A glutamate at the end of a helix, with a second just after it in the adjoining loop, is the landmark of this site on a MarR-family helix-turn-helix transcriptional regulator from Desulfobacteraceae. The binder is a nanobody, numbered sequentially along its chain rather than by an antibody scheme.

Target sequence: MNQLKEKSLGFTLHYTTRMAMALLQERIKRHNVAVGQFPILAHLWEEQGITQKALCDLIRVEQPTLANTLKRMERDGLIKRVPDKEDKRQWRIYMTQRALDIKDALQEASRSVNEIINGGMNETEQKEFMRLIGIITSTLENELSKECQ

Starting nanobody: QVQLVESGGGLVQAGDSLRLSCAASGRTYSIRSMAWFRQAPGKEREFVAAITRITGLTYYADSVRGRFTISKDNAKNTVNLRMNSLKSEDTAIYYCAARRPYLFGDLNEPEGYDYWGQGTQVTVSS

This is the structural model for those sequences.
Amino acid sequence: MNQLKEKSLGFTLHYTTRMAMALLQERIKRHNVAVGQFPILAHLWEEQGITQKALCDLIRVEQPTLANTLKRMERDGLIKRVPDKEDKRQWRIYMTQRALDIKDALQEASRSVNEIINGGMNETEQKEFMRLIGIITSTLENELSKECQ
Amino acid sequence: QVQLVESGGGLVQAGDSLRLSCAASGRTYSIRSMAWFRQAPGKEREFVAAITRITGLTYYADSVRGRFTISKDNAKNTVNLRMNSLKSEDTAIYYCAARRPYLFGDLNEPEGYDYWGQGTQVTVSS
Repeated sequence: MNQLKEKSLGFTLHYTTRMAMALLQERIKRHNVAVGQFPILAHLWEEQGITQKALCDLIRVEQPTLANTLKRMERDGLIKRVPDKEDKRQWRIYMTQRALDIKDALQEASRSVNEIINGGMNETEQKEFMRLIGIITSTLENELSKECQ
Repeated sequence: QVQLVESGGGLVQAGDSLRLSCAASGRTYSIRSMAWFRQAPGKEREFVAAITRITGLTYYADSVRGRFTISKDNAKNTVNLRMNSLKSEDTAIYYCAARRPYLFGDLNEPEGYDYWGQGTQVTVSS
């Protein structure tokens, strides 16, 4: 491998993320859930009834992209959208019984992928890596908020 | 970076009420949920209560359900814990914690939180 490629953190992160998502997709596809839908479900596991706008902010995607994904998830019976009582222009997102029934299996799939990811590192290395990736995430979040001005 | 500062601890008698506050500063837009944990001498840090940022859903440990109330004030970037009917077993250092919107994790586990305050002592005398 070219030494320049080995030093490209951005390229390495992208590649690693794609492989992790491919593994997760393999383990959840039997539930008819696409890996792109997983972050939405994960946020709903913590907080149901969240507005579409708030979910957009949490996932950091464009409104039309999220809307298309939510429409597909609603068609596939994973979520339902309910008009907000206080602001009829907003939709609140809830999991269906189908989504609740598969929640434990999806969480186990995600946990199993994380076990594989961590399996090449000892506990000290895992903690240090999480610390470092947190710094990178914070740096990028700061830069993105400057550009949105 | 997010900084969390607890206040409101102190010495009270069993049956009394106390109100803890946690002020968040810095990049608070990156916070998903906030929680209170506590640690008695010689014990592991245990979950007390959590509140979600967007909808304000609340979660409580069984040992405090019905006695403690977690709430938030988004205008002041604060999270409060009102503790009623305090018992001697509530004596502990109380920590405010906050988490970013990472991959999911249990709200009741300390490992699910990225930011921690320094803690405030609550002592309940019988």

All structures and binding effects here are computed, and experiments would be needed to confirm them. Each round mutates the parent, meaning the best design so far.

## Round 1: Arg32

Binder Arg32 to Tyr replaces a CDR1 residue that hydrogen-bonds to the target's His43, forms salt bridges with Glu46 and Glu47, and lies against Leu58. The modeled complex suggests that this loosens binding. The variant has no reliable pose, plausibly because a neutral ring cannot pair with the glutamates as arginine does.

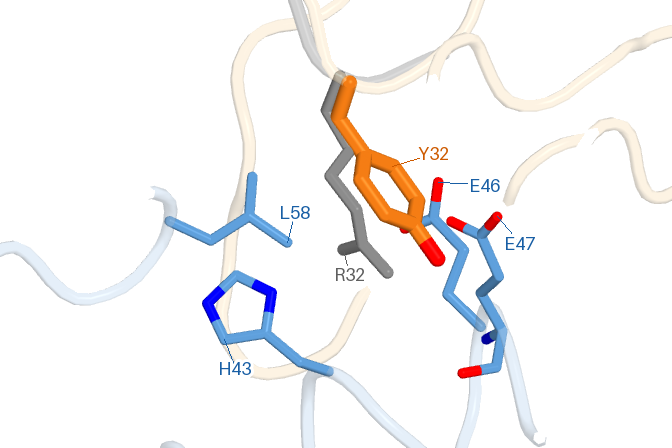
Arg32 to Tyr near the target's His43, Glu46, Glu47 and Leu58, with the old side chain gray, the new one orange and target residues blue. Throughout, dashed lines are the polar contacts of just the one model drawn; the text goes by what most predictions agree on, which may be fewer bonds.

## Round 2: Pro101

In CDR3, binder Pro101 rests on the target's Leu58. Should Pro101 to Ile be adopted, the target is predicted to be held more weakly. The model cannot place this variant with confidence; proline's constraint on the loop may matter more than extra hydrophobic surface.

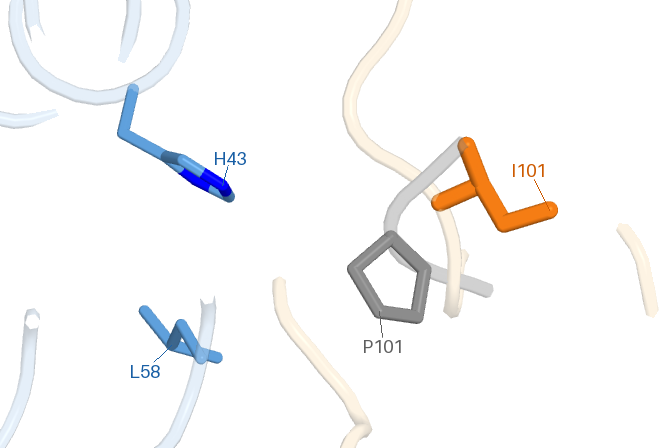
Pro101 to Ile beside the target's His43 and Leu58.

## Round 3: Arg27 and Leu103

Binder Arg27, hydrogen-bonded to the target's Asn142, goes to Tyr, while Leu103, which has no consistent contact, goes to Asp. Carrying both, the nanobody is predicted to be a stronger binder, and it becomes the parent. Tyr27 hydrogen-bonds to the target's Arg60 and lies against Glu141 and Leu144, whereas Asp103 finds no lasting partner. The ring may suit that helical surface, but the two mutations' effects cannot be separated.

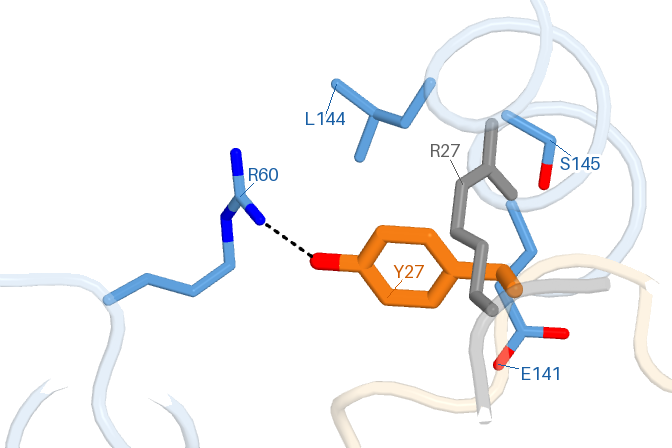
Arg27 to Tyr among the target's Arg60, Glu141, Leu144 and Ser145.

## Round 4: Arg53

Binder Arg53 to Gln alters a CDR2 residue that only grazes the target's Glu47. The model suggests much looser binding than the parent's. No convincing pose emerges. So light a contact hardly explains this, though positive charge near the glutamates could help at a distance.

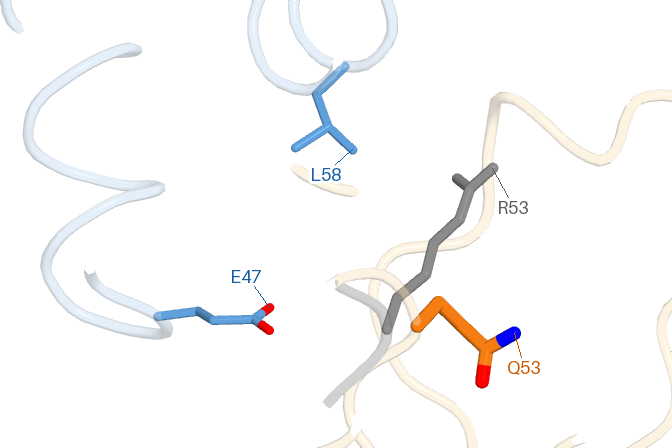
Arg53 to Gln near the target's Glu47 and Leu58.

## Round 5: Gly26

Binder Gly26 just brushes the target's Ser145. With Gly26 to Asp, we expect the target to be held more weakly. The aspartate makes no stable contact, and binder Tyr29 takes over from Tyr27 against the target's Glu141. Perhaps CDR1 shifts when it loses glycine's backbone freedom.

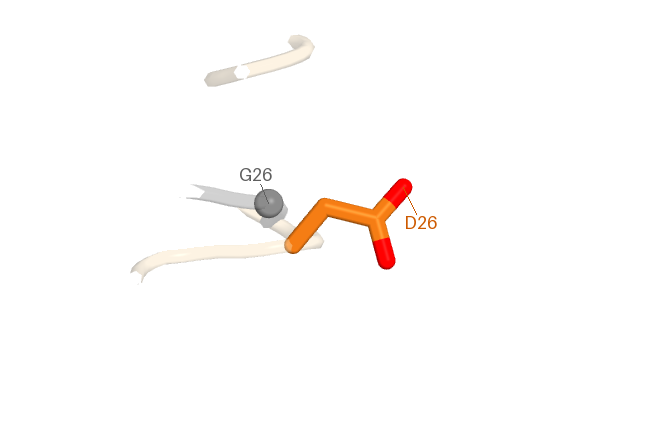
Gly26 to Asp, with no target residue close enough to be drawn.

## Round 6: Arg99 and Tyr115

Binder Arg99 to Lys and Tyr115 to Lys change a salt-bridge partner of the target's Glu46 and a hydrogen-bond partner of its Glu141. The double mutant is predicted to be a far weaker binder than the parent. Its placement is uncertain. Lysine lacks arginine's forked hydrogen-bonding group and tyrosine's ring, and either loss could be responsible.

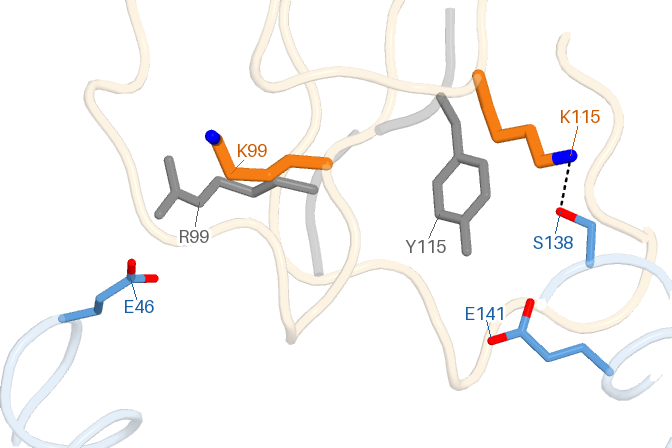
Arg99 to Lys and Tyr115 to Lys near the target's Glu46, Ser138 and Glu141.

## Round 7: Tyr27 and Phe104

Binder Tyr27, touching the target's Arg60, Glu141 and Leu144, reverts to Arg, and Phe104, resting on the target's Ser110, goes to Ala. The modeling suggests that the pair loosens binding greatly. There is no dependable pose to inspect. Removing aromatic packing from both CDR1 and CDR3 is a likely cause, though we cannot apportion it.

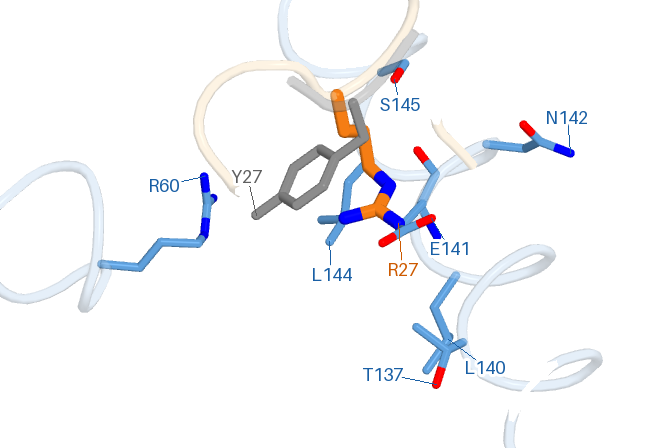
Tyr27 to Arg near the target's Arg60, Glu141, Asn142 and Leu144.

## Round 8: Gly105 and Tyr115

Binder Gly105, with no persistent contact, goes to Asn, and Tyr115, hydrogen-bonded to the target's Glu141, goes to Phe. Should both be adopted, the predicted hold on the target is tighter, so this is the new parent. Asn105 also lacks a regular partner, and Phe115 only skims Glu141. Elsewhere, binder Arg32 gains packing on the target's Glu47, and Tyr102 on Pro39 and Ala42. The tyrosine hydrogen bond seems dispensable, and either mutation might help by reseating CDR3.

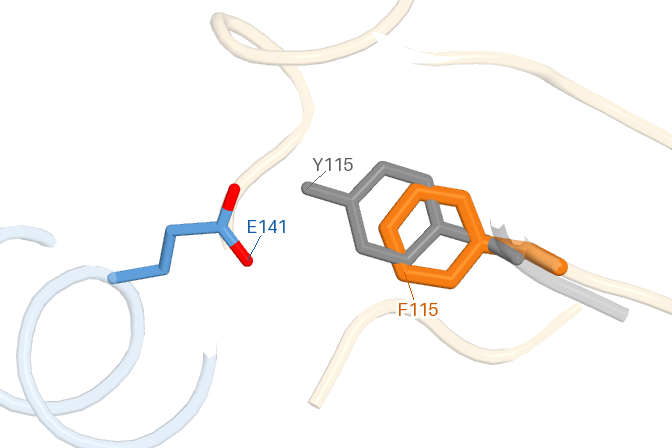
Tyr115 to Phe beside the target's Glu141.

## Round 9: Tyr102

Binder Tyr102 covers the target's Pro39, Ala42 and His43, and hydrogen-bonds to that histidine. Carrying Tyr102 to Gln, the nanobody is computed to be a stronger binder and replaces the parent. Gln102 scarcely reaches Ala42, but binder Asp103 now packs against the target's Phe38 and hydrogen-bonds to Ser110, while binder Phe104 leaves the target's Phe38, Trp45 and Gln107. Removing the ring apparently lets the loop tip settle differently.

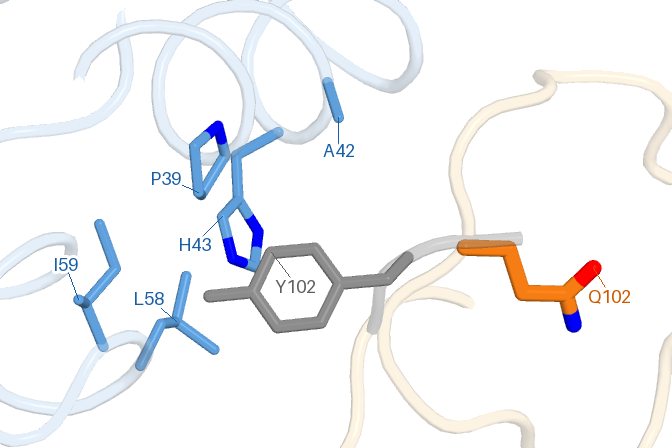
Tyr102 to Gln near the target's Pro39, Ala42 and His43.

## Round 10: Leu57

Binder Leu57 to Ala trims a CDR2 side chain that by now only brushes the target's Glu47. The modeled complex suggests tighter binding, and the mutation is kept. Ala57 has no steady partner, yet binder Phe104 gains packing on the target's Gln107, Ser110 and Arg111. Binder Tyr27, Tyr29 and Thr55 lose contact with the target's Leu144, Cys148 and Gly49, respectively. The benefit looks indirect, perhaps a small tilt of the nanobody.

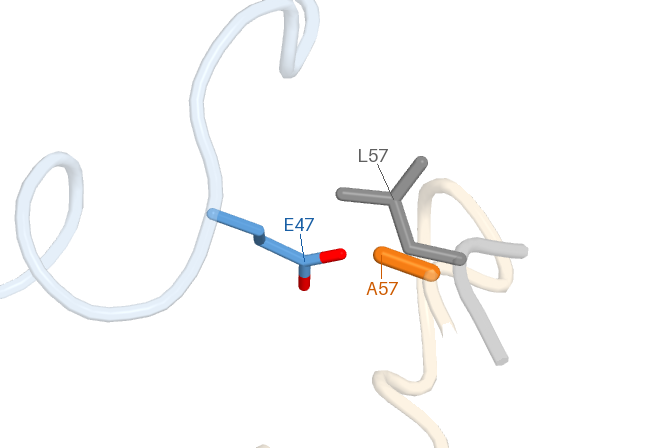
Leu57 to Ala beside the target's Glu47.

## Round 11: Gln102

Binder Gln102 lightly touches the target's Ala42 and Glu46. Should Gln102 to Phe be adopted, the target is expected to be held much more weakly. The ring covers the target's Pro39, Ala42 and His43, as tyrosine did. Despite some added CDR1 and CDR2 packing, binder Asp103 loses the target's Phe38 and Gln107, and Arg100 loses its hydrogen bond to Ser138. An aromatic here seems to gain contacts at its neighbors' expense.

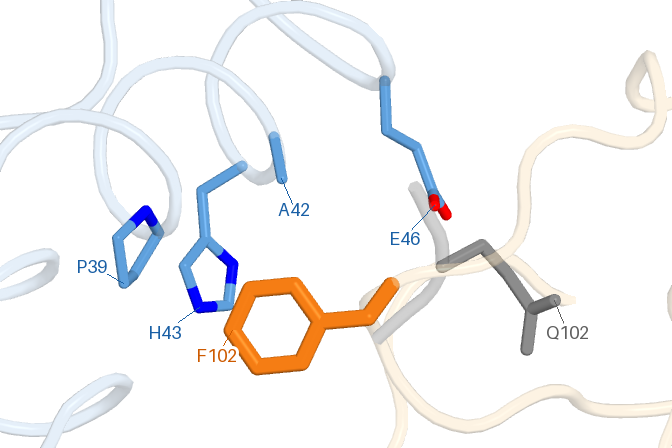
Gln102 to Phe against the target's Pro39, Ala42, His43 and Glu46.

## Round 12: Arg53

Binder Arg53 still sits at the fringe of the target's Glu47. With Arg53 to Tyr, the design is predicted to be a weaker binder. Tyrosine's contact is equally faint, while binder Arg32 loses packing on the target's Glu47 and Ser33 loses its backbone hydrogen bond to Glu46. As with glutamine, the missing positive charge may be the cause.

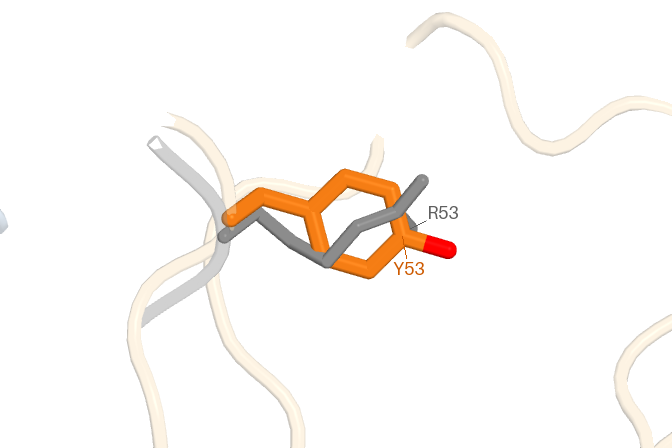
Arg53 to Tyr, with no target residue near enough to appear.

## Round 13: Asp103 and Phe104

Binder Asp103 to Glu and Phe104 to Trp enlarge the CDR3 tip. The aspartate meets the target's Phe38, Gln107 and Ser110, and the phenylalanine spans Gln107, Ser110, Arg111 and Asn114. The model suggests that the pair loosens binding. Glu103 keeps its predecessor's contacts and adds a hydrogen bond to the target's Asn114, but Trp104 retains only Gln107 and Arg111. The tip may be overfilled, by either residue or both.

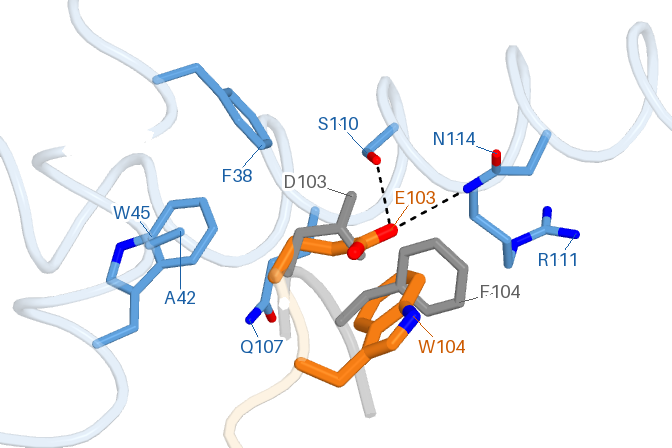
Asp103 to Glu and Phe104 to Trp near the target's Phe38, Gln107, Ser110, Arg111 and Asn114.

## Round 14: Asp103

Binder Asp103 to Tyr changes only the residue that packs against the target's Phe38 and hydrogen-bonds to Ser110 and, through its backbone, Gln107. If it is adopted, the computed hold on the target is weaker. Tyr103 lies on the target's Phe38, Ala42 and Ser110 but makes neither hydrogen bond, and binder Ser33 loses its backbone bond to the target's Glu46. A compact polar group seems to suit this spot better than a ring.

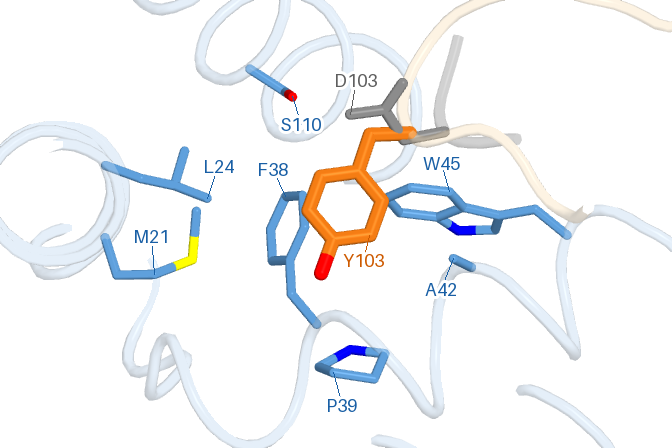
Asp103 to Tyr among the target's Phe38, Ala42, Trp45 and Ser110.

## Round 15: Ser33 and Ile54

Binder Ser33, hydrogen-bonded to the target's Glu46, goes to Arg, and Ile54, against the target's Glu47 and Ile50, goes to Val. Carrying both, the nanobody is predicted to be a much weaker binder. Arg33 forms a salt bridge with Glu46 and Val54 preserves isoleucine's contacts, but binder Phe104 comes off the target's Ser110, Arg111 and Asn114. Arginine's bulk may displace CDR3, although the valine cannot be ruled out.

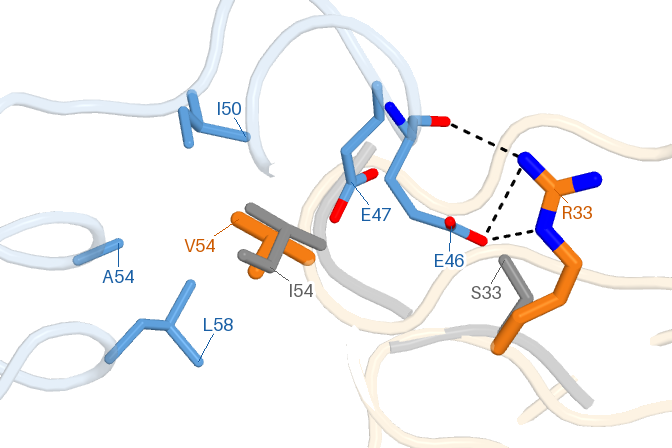
Ser33 to Arg and Ile54 to Val near the target's Glu46, Glu47 and Ile50.

## Round 16: Thr55

Binder Thr55 hydrogen-bonds to the target's Glu47 through both backbone and side chain. The modeled complex suggests that Thr55 to His loosens binding greatly. Histidine keeps the backbone bond, packs on the target's Glu47 and Ile50, and hydrogen-bonds to Arg92 and the Gly49 backbone. However, binder Arg32 and Ile54 lose packing on Glu47, and Ser33 loses its backbone bond to Glu46. The larger residue probably disturbs the grip on both glutamates.

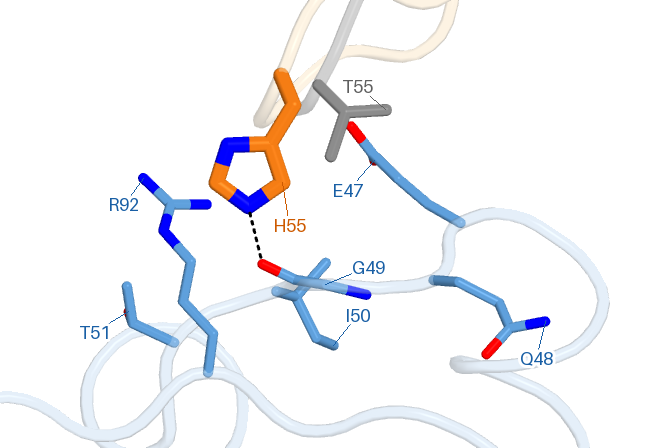
Thr55 to His beside the target's Glu47, Gly49, Ile50 and Arg92.

## Round 17: Tyr29 and Asp103

Binder Tyr29, grazing the target's Leu58, goes to Asn, and Asp103, engaged with the target's Phe38, Gln107 and Ser110, goes to Met. With these in place, the target is expected to be held far more weakly. Asn29 has no stable contact. Met103 packs on the target's Phe38, Ala42 and Trp45 and keeps the Gln107 backbone bond, but loses Ser110. Binder Ser33 again loses its backbone bond to the target's Glu46. Trading a polar contact for hydrophobic packing may be costly, though Asn29 could contribute too.

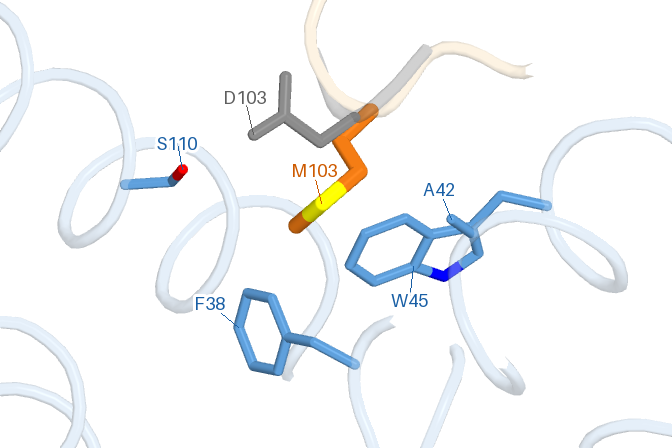
Asp103 to Met among the target's Phe38, Ala42, Trp45 and Ser110.

## Round 18: Arg53 and Arg100

Binder Arg53, at the edge of the target's Glu47, goes to Leu, and Arg100 goes to Lys. Arg100 lies along the target's Thr137, hydrogen-bonds to Ser138 and forms a salt bridge with Glu141. The variant is predicted to be a far weaker binder. No trustworthy pose results. Lysine may be unable to serve all those partners, but the earlier Arg53 mutations suggest that leucine alone could do harm.

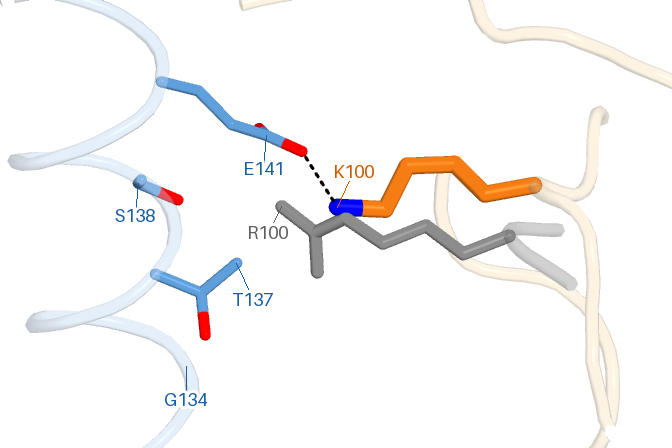
Arg100 to Lys near the target's Gly134, Thr137, Ser138 and Glu141.

## What the target wants

The best design comes from round 10, carrying Arg27 to Tyr, Leu57 to Ala, Tyr102 to Gln, Leu103 to Asp, Gly105 to Asn and Tyr115 to Phe. It is predicted to bind far better than the starting nanobody, with a confidently modeled interface.

Final nanobody: QVQLVESGGGLVQAGDSLRLSCAASGYTYSIRSMAWFRQAPGKEREFVAAITRITGATYYADSVRGRFTISKDNAKNTVNLRMNSLKSEDTAIYYCAARRPQDFNDLNEPEGYDFWGQGTQVTVSS

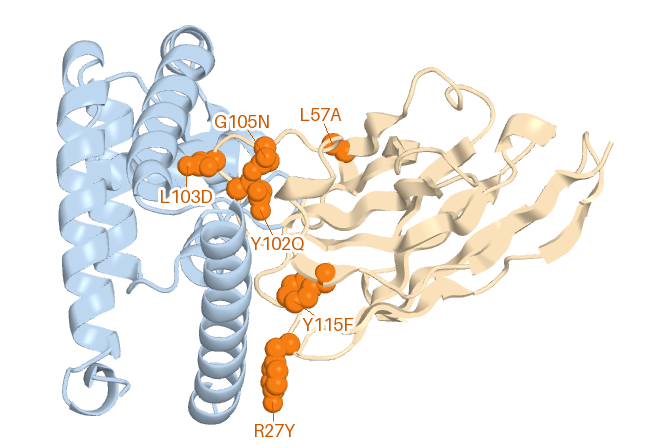
The final complex, with the target pale blue, the binder pale orange and side chains that differ from the start as orange spheres.

The predictions favor surrounding the target's Glu46 and Glu47 with positive charge and small hydrogen-bonding groups. Binder Arg32 and Arg99 supply the salt bridges, Ser33, Thr52 and Thr55 supply hydrogen bonds, and Ile54 packs against the target's Glu47 and Ile50. Binder Arg53 is worth keeping despite its slight contact, while alanine is preferred to leucine at 57.

In CDR3, they favor Arg100 against the target's Ser138 and Glu141, Pro101 against His43, and glutamine rather than an aromatic at 102. The tip suits a short, polar Asp103 by the target's Phe38 and Ser110, with Phe104 along the helix from Gln107 to Asn114. Binder Tyr27, finally resting on the target's Ser145, is retained, though it was never tested alone.

The models argue against replacing these arginines, giving up binder Gly26 or Pro101, and adding bulk at binder positions 55, 102 and 103. A larger side chain often makes new contacts here while its neighbors lose theirs, and the predicted binding weakens.